# A minibinder for a Pseudonocardia TetR regulator

The target was a TetR-family transcriptional regulator from Pseudonocardia.

Target sequence: MARKRGERVRAILATAADLLGERGYAGVNLEDVAERLDVTKGSLYYYFASKDELVTAAIEALGAEWTDRLEALPAHGPPTERLRALLREHIRIAVREHPAALRLFLVPDEWPEPQRDRIKALRHRHDAVFRAVVEEGARTGEFAVVAVDPTLQVLHAGMSQAPLWVRTDREIEQLTETLLKLVAATA

Starting binder: SKSFAEVLRDLKDELEDAGDELNDDDDGSEPEIQVKLFVYMVKDIVKNADDDDDDDDDDDYEEAIVEELEKFQRIIKKNIRENARRRR

Computed backbone of the complex, before any changes:
């Protein structure tokens, strides 16, 4: 009983996430989600009170999955290698899997107004994975950063537009290495 | 005195000017990618500047952003110059 409801909820959220990736926030509507799942719009209201709740839940599910995948990367070794792995996987997911989710993380005005604080909290929780590595590299002297949180903002700003112009694995690697140069201990 | 947004836009404009020698047949080159990346970084940071008023010392935070971007700009300008020298 509870397992079947959880499977239905995940299917609805996955469908909403696909539509977000295809059409952006404005292009997601309950009718299209219902059509893709071969259900009525009314049956979606059983799970989600509004488009905004559906979209927010889809973003939260994507963010949780994204964070889980980054946390599964090796947590040992030099900060540079750990940051490289984080940047590469983050960019790859944004380019290959969920480009709309990255836009929603990075452009607050596109977020649903009633749920904006939830989206900001999700962004903060996602950033914590990167923060841990940048803090360690700064503490040990492996990274030359002015300050940790400003550096995180610059790194995420660099990744936010990757889906617009990054296409190939080579370009993912080039962007990753370019961002690493930003934190490198050099003159 | 320039605002934070004006300082960032000036850095972007300066780098775009340096990148003009790349616009002929350098589509997809490393220096062109870096200039494009810098332009997008500045646009994103300027757009989000009004949303982060919760910090205790906004001037220090913004100054740190400028310093990080100045460092990055110097790296990109060096790469542009190196690319131009390889053509001669």
């Amino acid at each position: 009983m509870a397992r079947k409801r959880g499977e239905r909820v995940r299917a609805i959220l996955a469908t909403a996430a696909d539509l977000l990736g295809e059409r952006g926030y404005a292009g997601v509507n309950l009718e299209d989600v219902a059509e893709r799942l071969d259900v009525t719009k009314g049956s979606l209201y059983y799970y989600f009170a509004s488009k905004d709740e559906l979209v927010t839940a889809a973003i939260e599910a994507l963010g949780a999955e994204w964070t889980d995948r980054l946390e599964a990367l090796p947590a040992h070794g030099p900060p540079t290698e750990r940051l490289r792995a984080l940047l590469r996987e983050h960019i790859r997911i944004a380019v290959r899997e969920h480009p709309a989710a990255l836009r929603l993380f990075l452009v607050p005005d596109e977020w649903p107004e009633p749920q904006r604080d939830r989206i900001k909290a999700l962004r903060h929780r996602h950033d914590a994975v990167f923060r841990a590595v940048v803090e360690e590299g700064a503490r040990t002297g492996e990274f030359a950063v002015v300050a940790v949180d400003p550096t995180l903002q610059v790194l995420h700003a660099g990744m936010s537009q990757a889906p617009l112009w990054v296409r190939t694995d080579r370009e993912i690697e080039q962007l990753t290495e370019t961002l690493l140069k930003l934190v490198a201990a050099t003159a | 005195s320039k605002s934070f947004a004006e300082v960032l836009r000036d850095l972007k404009d300066e780098l775009e000017d340096a990148g003009d020698e790349l616009n002929d047949d350098d589509d997809g080159s490393e220096p062109e990618i870096q200039v494009k990346l810098f332009v997008y970084m500045v646009k994103d940071i300027v757009k989000n500047a009004d949303d982060d008023d919760d910090d205790d010392d906004d001037d220090d935070y913004e100054e740190a952003i400028v310093e990080e971007l100045e460092k990055f700009q110097r790296i990109i300008k060096k790469n542009i110059r190196e690319n131009a020298r390889r053509r001669r």

None of these binders was made or tested; all structures and binding effects are predictions.

## The binder's second and third helices

With Ile45→Tyr + Asn48→Ile included, the binder was predicted to underperform the starting design. Ile45, in helix 2, had packed against the target's Val154 and Ala157; tyrosine left both and hydrogen-bonded to Gln153. Position 48 made little contact either way, so the lost nonpolar packing seemed the likelier cost.

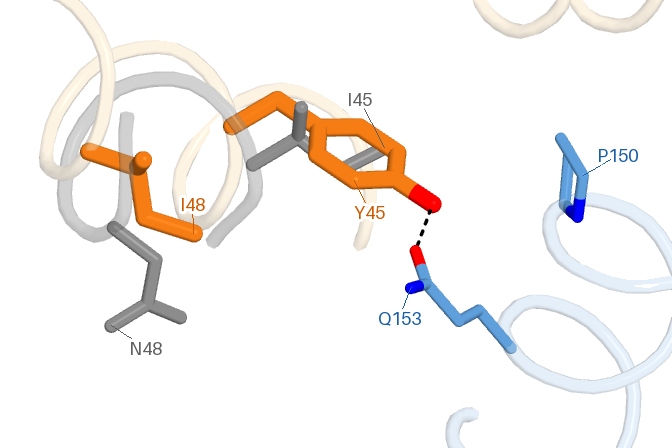
Ile45→Tyr + Asn48→Ile near target Pro150 and Gln153, with old side chains gray, new ones orange and target residues blue. Here and below, any dashes link polar atoms that lie close in one sampled model; the description keeps to bonds found in a majority of the models.

Ala64→Glu + Phe72→Asp was assessed next, and its predicted binding fell far below the start, with no reliable pose. In helix 3, Ala64 had rested on target Val146 and Pro150, and Phe72 on Thr178 and Leu182. Both changes brought negative charge to largely nonpolar surfaces, where shedding water would probably be costly.

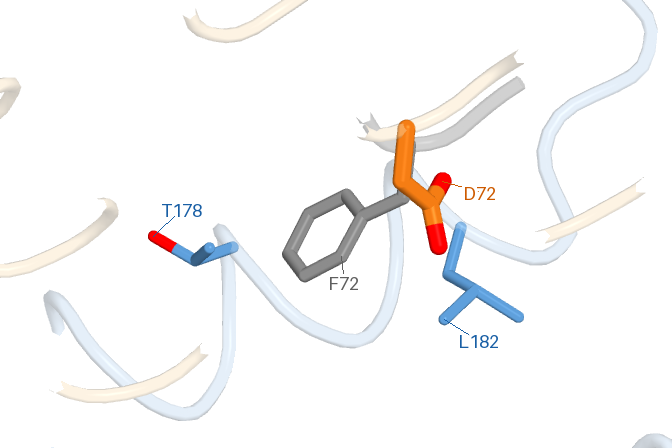
Phe72→Asp laid onto the earlier pose, beside target Thr178 and Leu182.

Glu30→Met + Glu67→Gly came out as probably looser than the start. Methionine traded a salt bridge with target Lys181 for packing on Glu171 and Gln174. Glycine gave up contact with target Val146 and may also have destabilized helix 3.

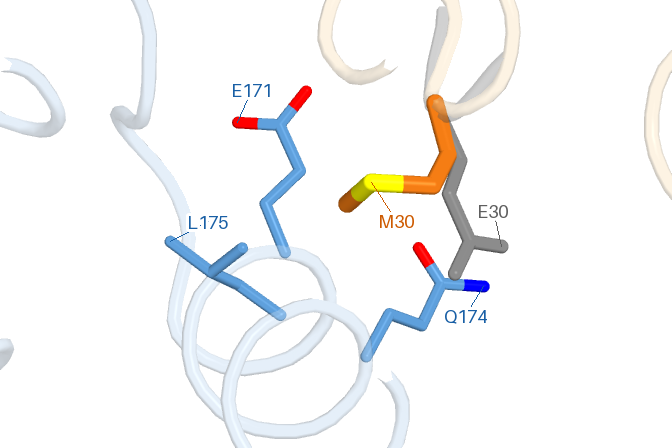
Glu30→Met beside target Glu171, Gln174 and Leu175.

Grafting Glu30→Asp + Tyr61→Phe onto the start improved its predicted grip, and this mutant became the working design. The shorter Asp30 hydrogen-bonded to target Gln174 instead of pairing with Lys181. Phe61 lost the hydrogen bond to target Gln153 but still packed on it, Asp149 and Pro150. The ring apparently sufficed there, though either change could have brought the gain.

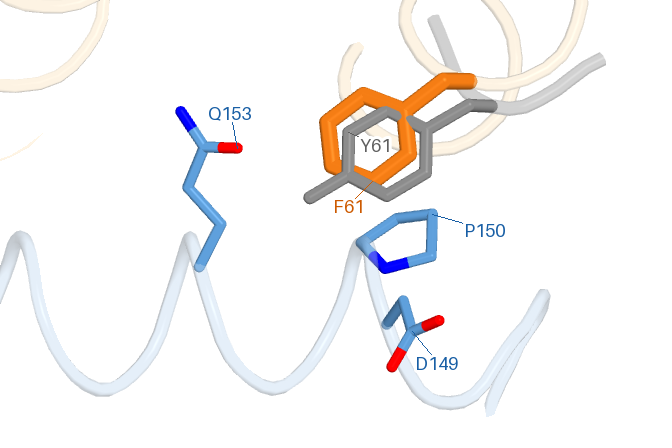
Tyr61→Phe against target Asp149, Pro150 and Gln153.

Carrying Ile33→Val + Met41→Ile, the binder was expected to attach about as firmly as the working design, which was retained. Val33 still touched target Trp165 and Gln174, while Ile41 still covered Val154, Ala157 and Gly158. These nonpolar substitutes seemed to do the same jobs as the originals.

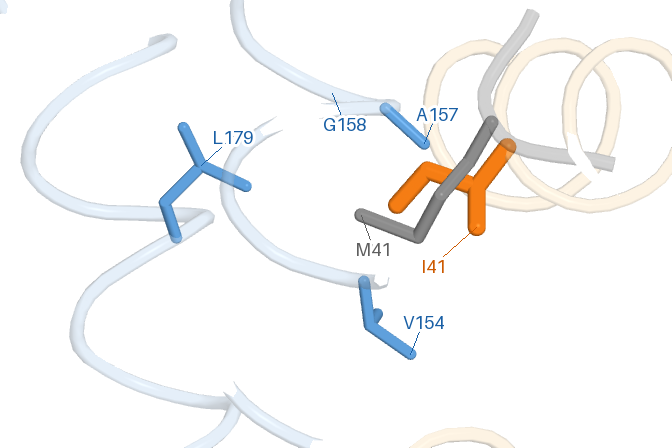
Met41→Ile among target Val154, Ala157, Gly158 and Leu179.

## The loop before helix 2 and the contacts beyond it

Given Gly28→Asp + Phe72→Asp, expected binding was greatly diminished, and no dependable pose emerged. The backbone of Gly28, in a binder loop, had hydrogen-bonded to target Arg170 and Gln174. A side chain may have disturbed that arrangement, but Asp72, now shared by two mutants without a reliable pose, was also suspect.

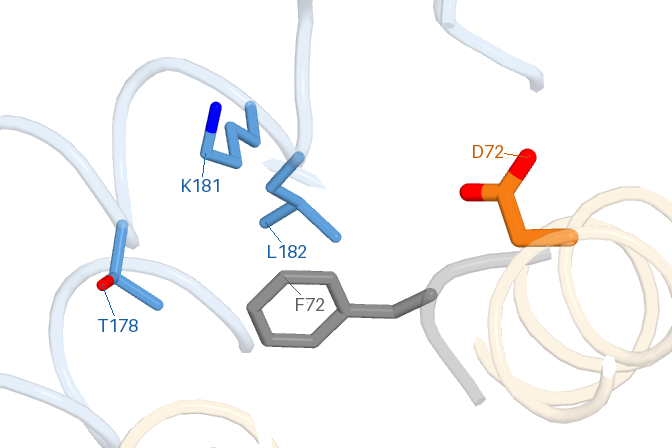
Phe72→Asp laid onto the earlier pose, near target Thr178, Lys181 and Leu182.

With Gly28→Pro + Met41→Val in place, the binder was predicted to trail the working design badly, again without a credible pose. Proline restricts the backbone and lacks an amide hydrogen, so it could have disrupted the loop's hydrogen bonds. Valine, smaller than methionine or isoleucine, may also have underfilled the space over target Val154, Ala157 and Gly158.

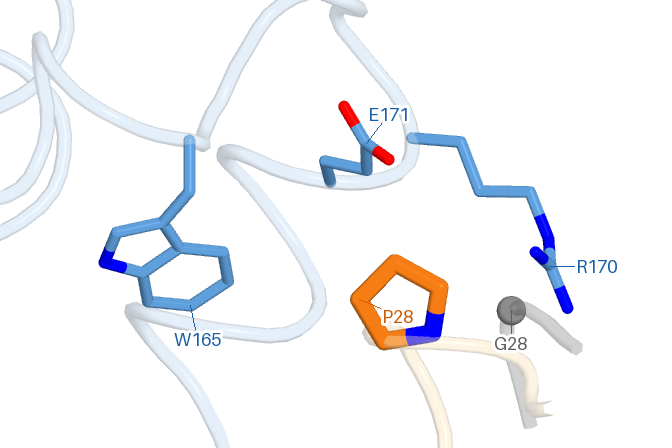
Gly28→Pro laid onto the earlier pose, near target Trp165, Arg170 and Glu171.

Assessed with Asp30→Gln + Phe72→Leu, the binder outperformed the working design in prediction and replaced it. Gln30 kept the hydrogen bond to target Gln174 and added packing, while Leu72 held Leu182 but released Thr178. The binder's Gln34 gained a hydrogen bond to Thr178, and its Ile33 and Asp44 reached target Glu171 and Gln161, respectively. Other contacts lapsed, suggesting a modest reseating that neither change could claim alone.

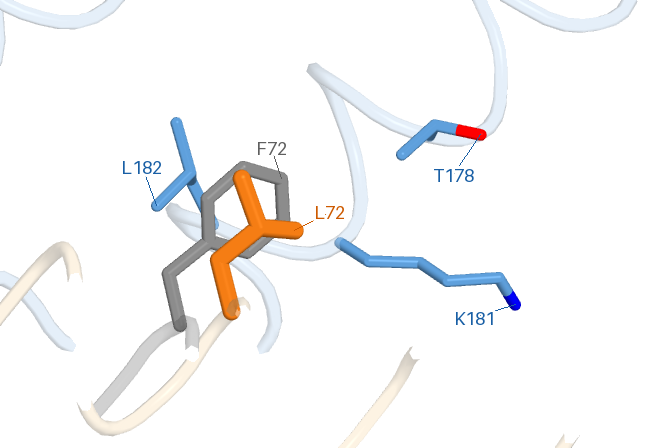
Phe72→Leu beside target Thr178, Lys181 and Leu182.

## The face of helix 2 and its neighbors

Asp44→Asn + Lys71→Asn registered as probably far looser than the working design, with no trustworthy pose. Asp44 had packed on target Ala157 and hydrogen-bonded to Gln161; Lys71 had bonded to the backbone of Leu182 and Ala184. Asparagine removed both charges and was probably too short to stand in for lysine.

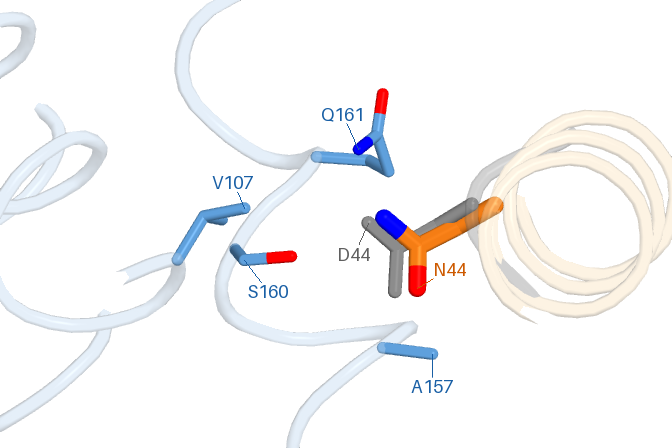
Asp44→Asn near target Val107, Ala157, Ser160 and Gln161.

Adding Lys36→Asn + Tyr40→Phe loosened the working design's predicted grip. Asn36 still touched target Trp165, and Phe40 kept tyrosine's contacts with Gln161, Leu164 and Trp165, so local contacts did not explain the result. Farther away, the binder's Gln30 lost target Gln174 and its Leu72 lost Leu182, hinting at a subtle shift.

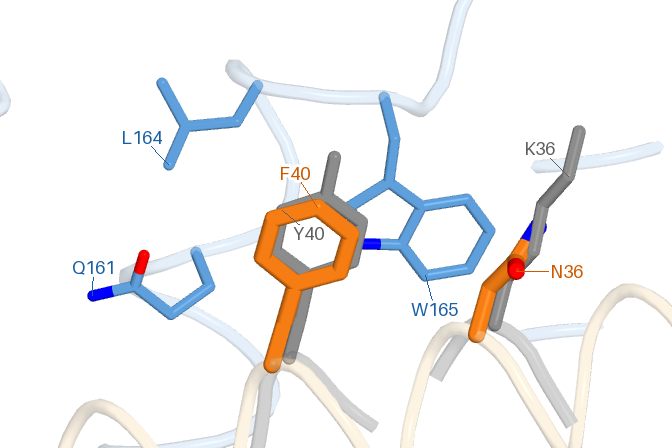
Lys36→Asn + Tyr40→Phe beside target Gln161, Leu164 and Trp165.

Carrying Gln34→Ala + Met41→Ile, the binder was expected to hold less firmly. Ile41 extended that position's packing from target Val154 to Ala157 and Gly158. However, Ala34 could not hydrogen-bond to target Thr178 and only grazed it, and the binder's Gln30 lost its bond to Gln174. Since Ile41 had been tolerated earlier, these polar losses seemed the likelier cause.

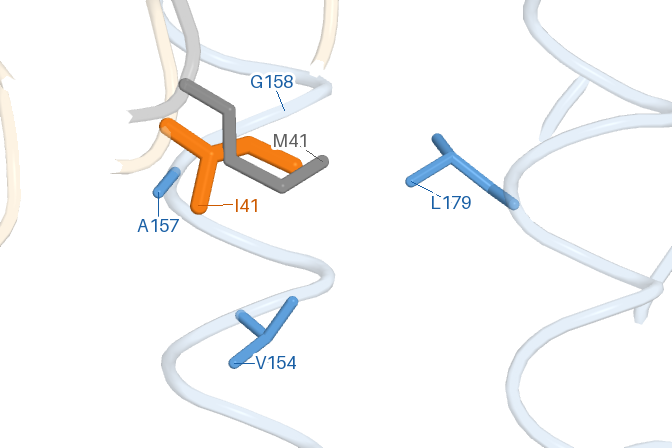
Met41→Ile facing target Val154, Ala157, Gly158 and Leu179.

Given Leu37→Ala + Ile45→Leu, expected binding improved, and the mutant became the working design. Leu37 had touched target Gly158, Trp165, Leu175, Thr178 and Leu179; alanine kept only Trp165. Leu45 stayed on target Ala157 and exchanged Val154 for Gln153, while the binder's Met41 regained Gly158. Hydrogen bonds from binder Gln30, Gln34 and Lys71 were also lost, so the contacts did not readily explain the gain. A smaller residue at 37 may have let the helix settle better, but the changes were never separated.

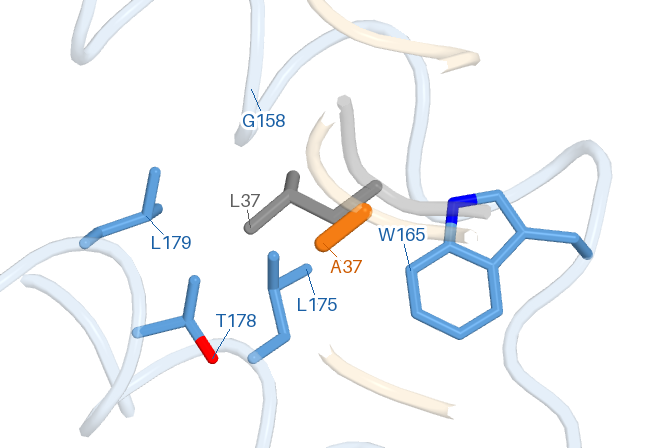
Leu37→Ala opposite target Gly158, Trp165, Leu175, Thr178 and Leu179.

With Gln34→Ala + Arg85→Ala included, the binder was predicted to track the working design closely, and the changes were not kept. Gln34 now only packed on target Thr178, which alanine also managed. With that hydrogen bond already gone, there was presumably little to lose. Position 85, in helix 3, made no lasting contact in either form.

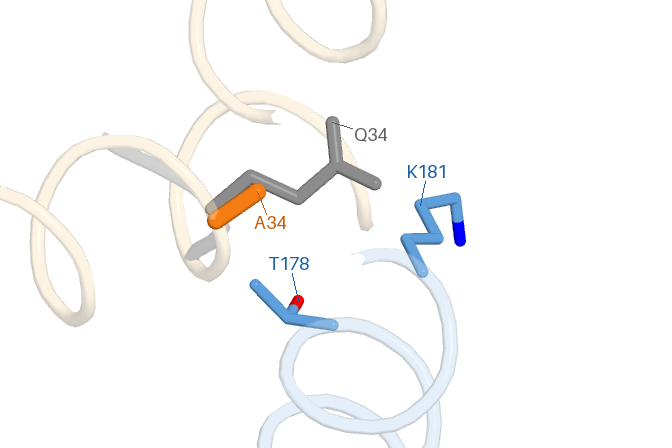
Gln34→Ala beside target Thr178 and Lys181.

## Polar and nonpolar contacts along both helices

Asp44→Tyr + Glu68→Trp was assessed and underperformed the working design in prediction. Tyr44 added packing on target His156 but lost the hydrogen bond to Gln161. Trp68 lay against target Ala144, Val145 and Leu182, giving up glutamate's bonds to Thr151 and the Val146 backbone. The added bulk apparently could not compensate for those polar contacts.

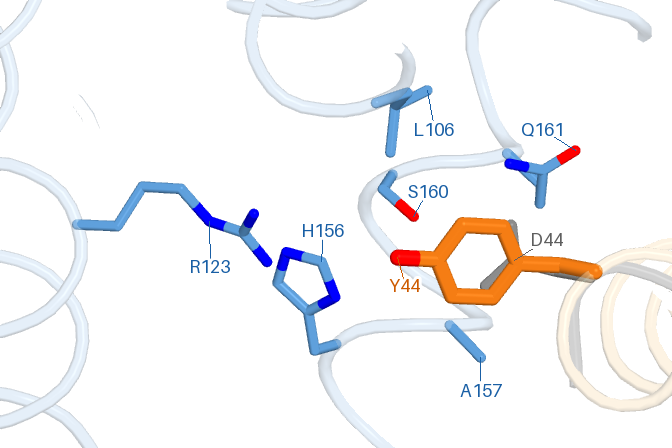
Asp44→Tyr near target His156, Ala157, Ser160 and Gln161.

Tyr40→Arg + Leu72→Met was flagged as probably much looser, with no reliable pose. Tyr40 had spread across target Gln161, Leu164 and Trp165, a surface that a flexible, charged arginine might cover poorly. Methionine kept position 72 nonpolar but may have fitted target Leu182 less well.

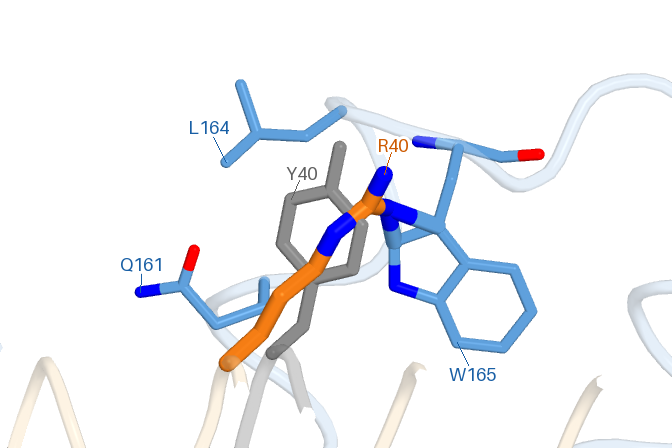
Tyr40→Arg beside target Gln161, Leu164 and Trp165.

Grafting on Leu45→Lys + Leu72→Ile sharply loosened the predicted grip and left the pose uncertain. Lysine put a charge where leucine had packed on target Gln153 and Ala157, a plausible penalty. Isoleucine, which branches closer to the backbone, may also have met target Leu182 awkwardly.

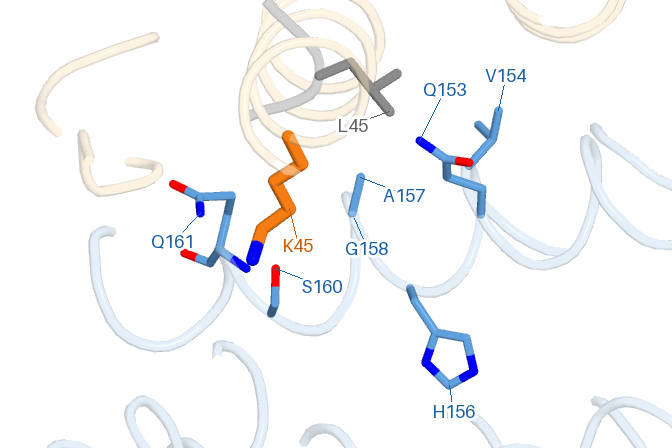
Leu45→Lys laid onto the earlier pose, near target Gln153, Val154 and Ala157.

Carrying Tyr40→Ser + Phe61→Tyr, the binder was expected to attach far less firmly, and its pose shifted. Ser40 kept only target Gln161, losing Leu164 and Trp165. Tyr61 packed on target Asp149 and Pro150 and restored the hydrogen bond to Gln153. Because the starting design had accommodated Tyr61, losing the ring at 40 was probably the greater harm.

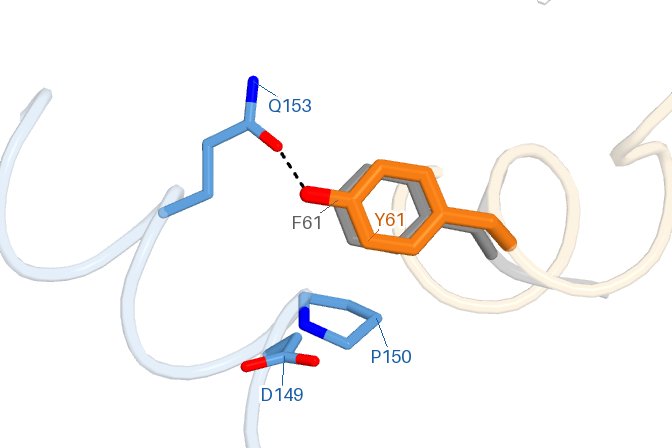
Phe61→Tyr against target Asp149, Pro150 and Gln153.

## The interface as a whole

The best design was the working design carrying Glu30→Gln + Leu37→Ala + Ile45→Leu + Tyr61→Phe + Phe72→Leu. It was predicted to bind far better than the start, with a confidently modelled interface.

Final binder: SKSFAEVLRDLKDELEDAGDELNDDDDGSQPEIQVKAFVYMVKDLVKNADDDDDDDDDDDFEEAIVEELEKLQRIIKKNIRENARRRR

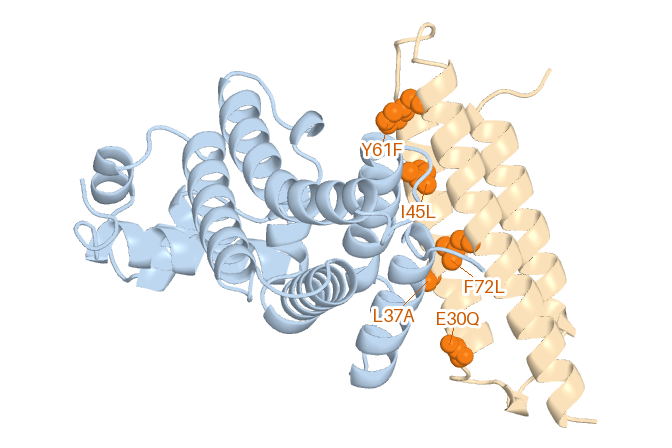
The final complex, with the target pale blue, the binder pale orange and side chains that differ from the start as orange spheres.

On binder helix 2, the predictions favored an aromatic ring at 40, best as tyrosine, over target Leu164 and Trp165, with Ile33, Lys36 and a small Ala37 also meeting Trp165. The target's patch from Gln153 to Gly158 suited aliphatic side chains: methionine or possibly isoleucine at 41, and leucine at 45. On helix 3, they favored Phe61 and Ala64 over target Pro150, and Leu72 against Leu182.

The favored polar contacts were the binder's Gly28 backbone with target Arg170, Asp44 with Gln161, Glu68 with Thr151 and the Val146 backbone, and Lys71 with nearby target backbone. Gln30 suited the surface at target Gln174, while binder positions 34 and 85 tolerated alanine in the final design.

The predictions disfavored charge at binder positions 40, 45, 64 and 72, serine at 40, replacing Gly28, and exchanging hydrogen-bonding residues for bulky aromatics. Every change came paired with another, so each single-position preference remained an inference.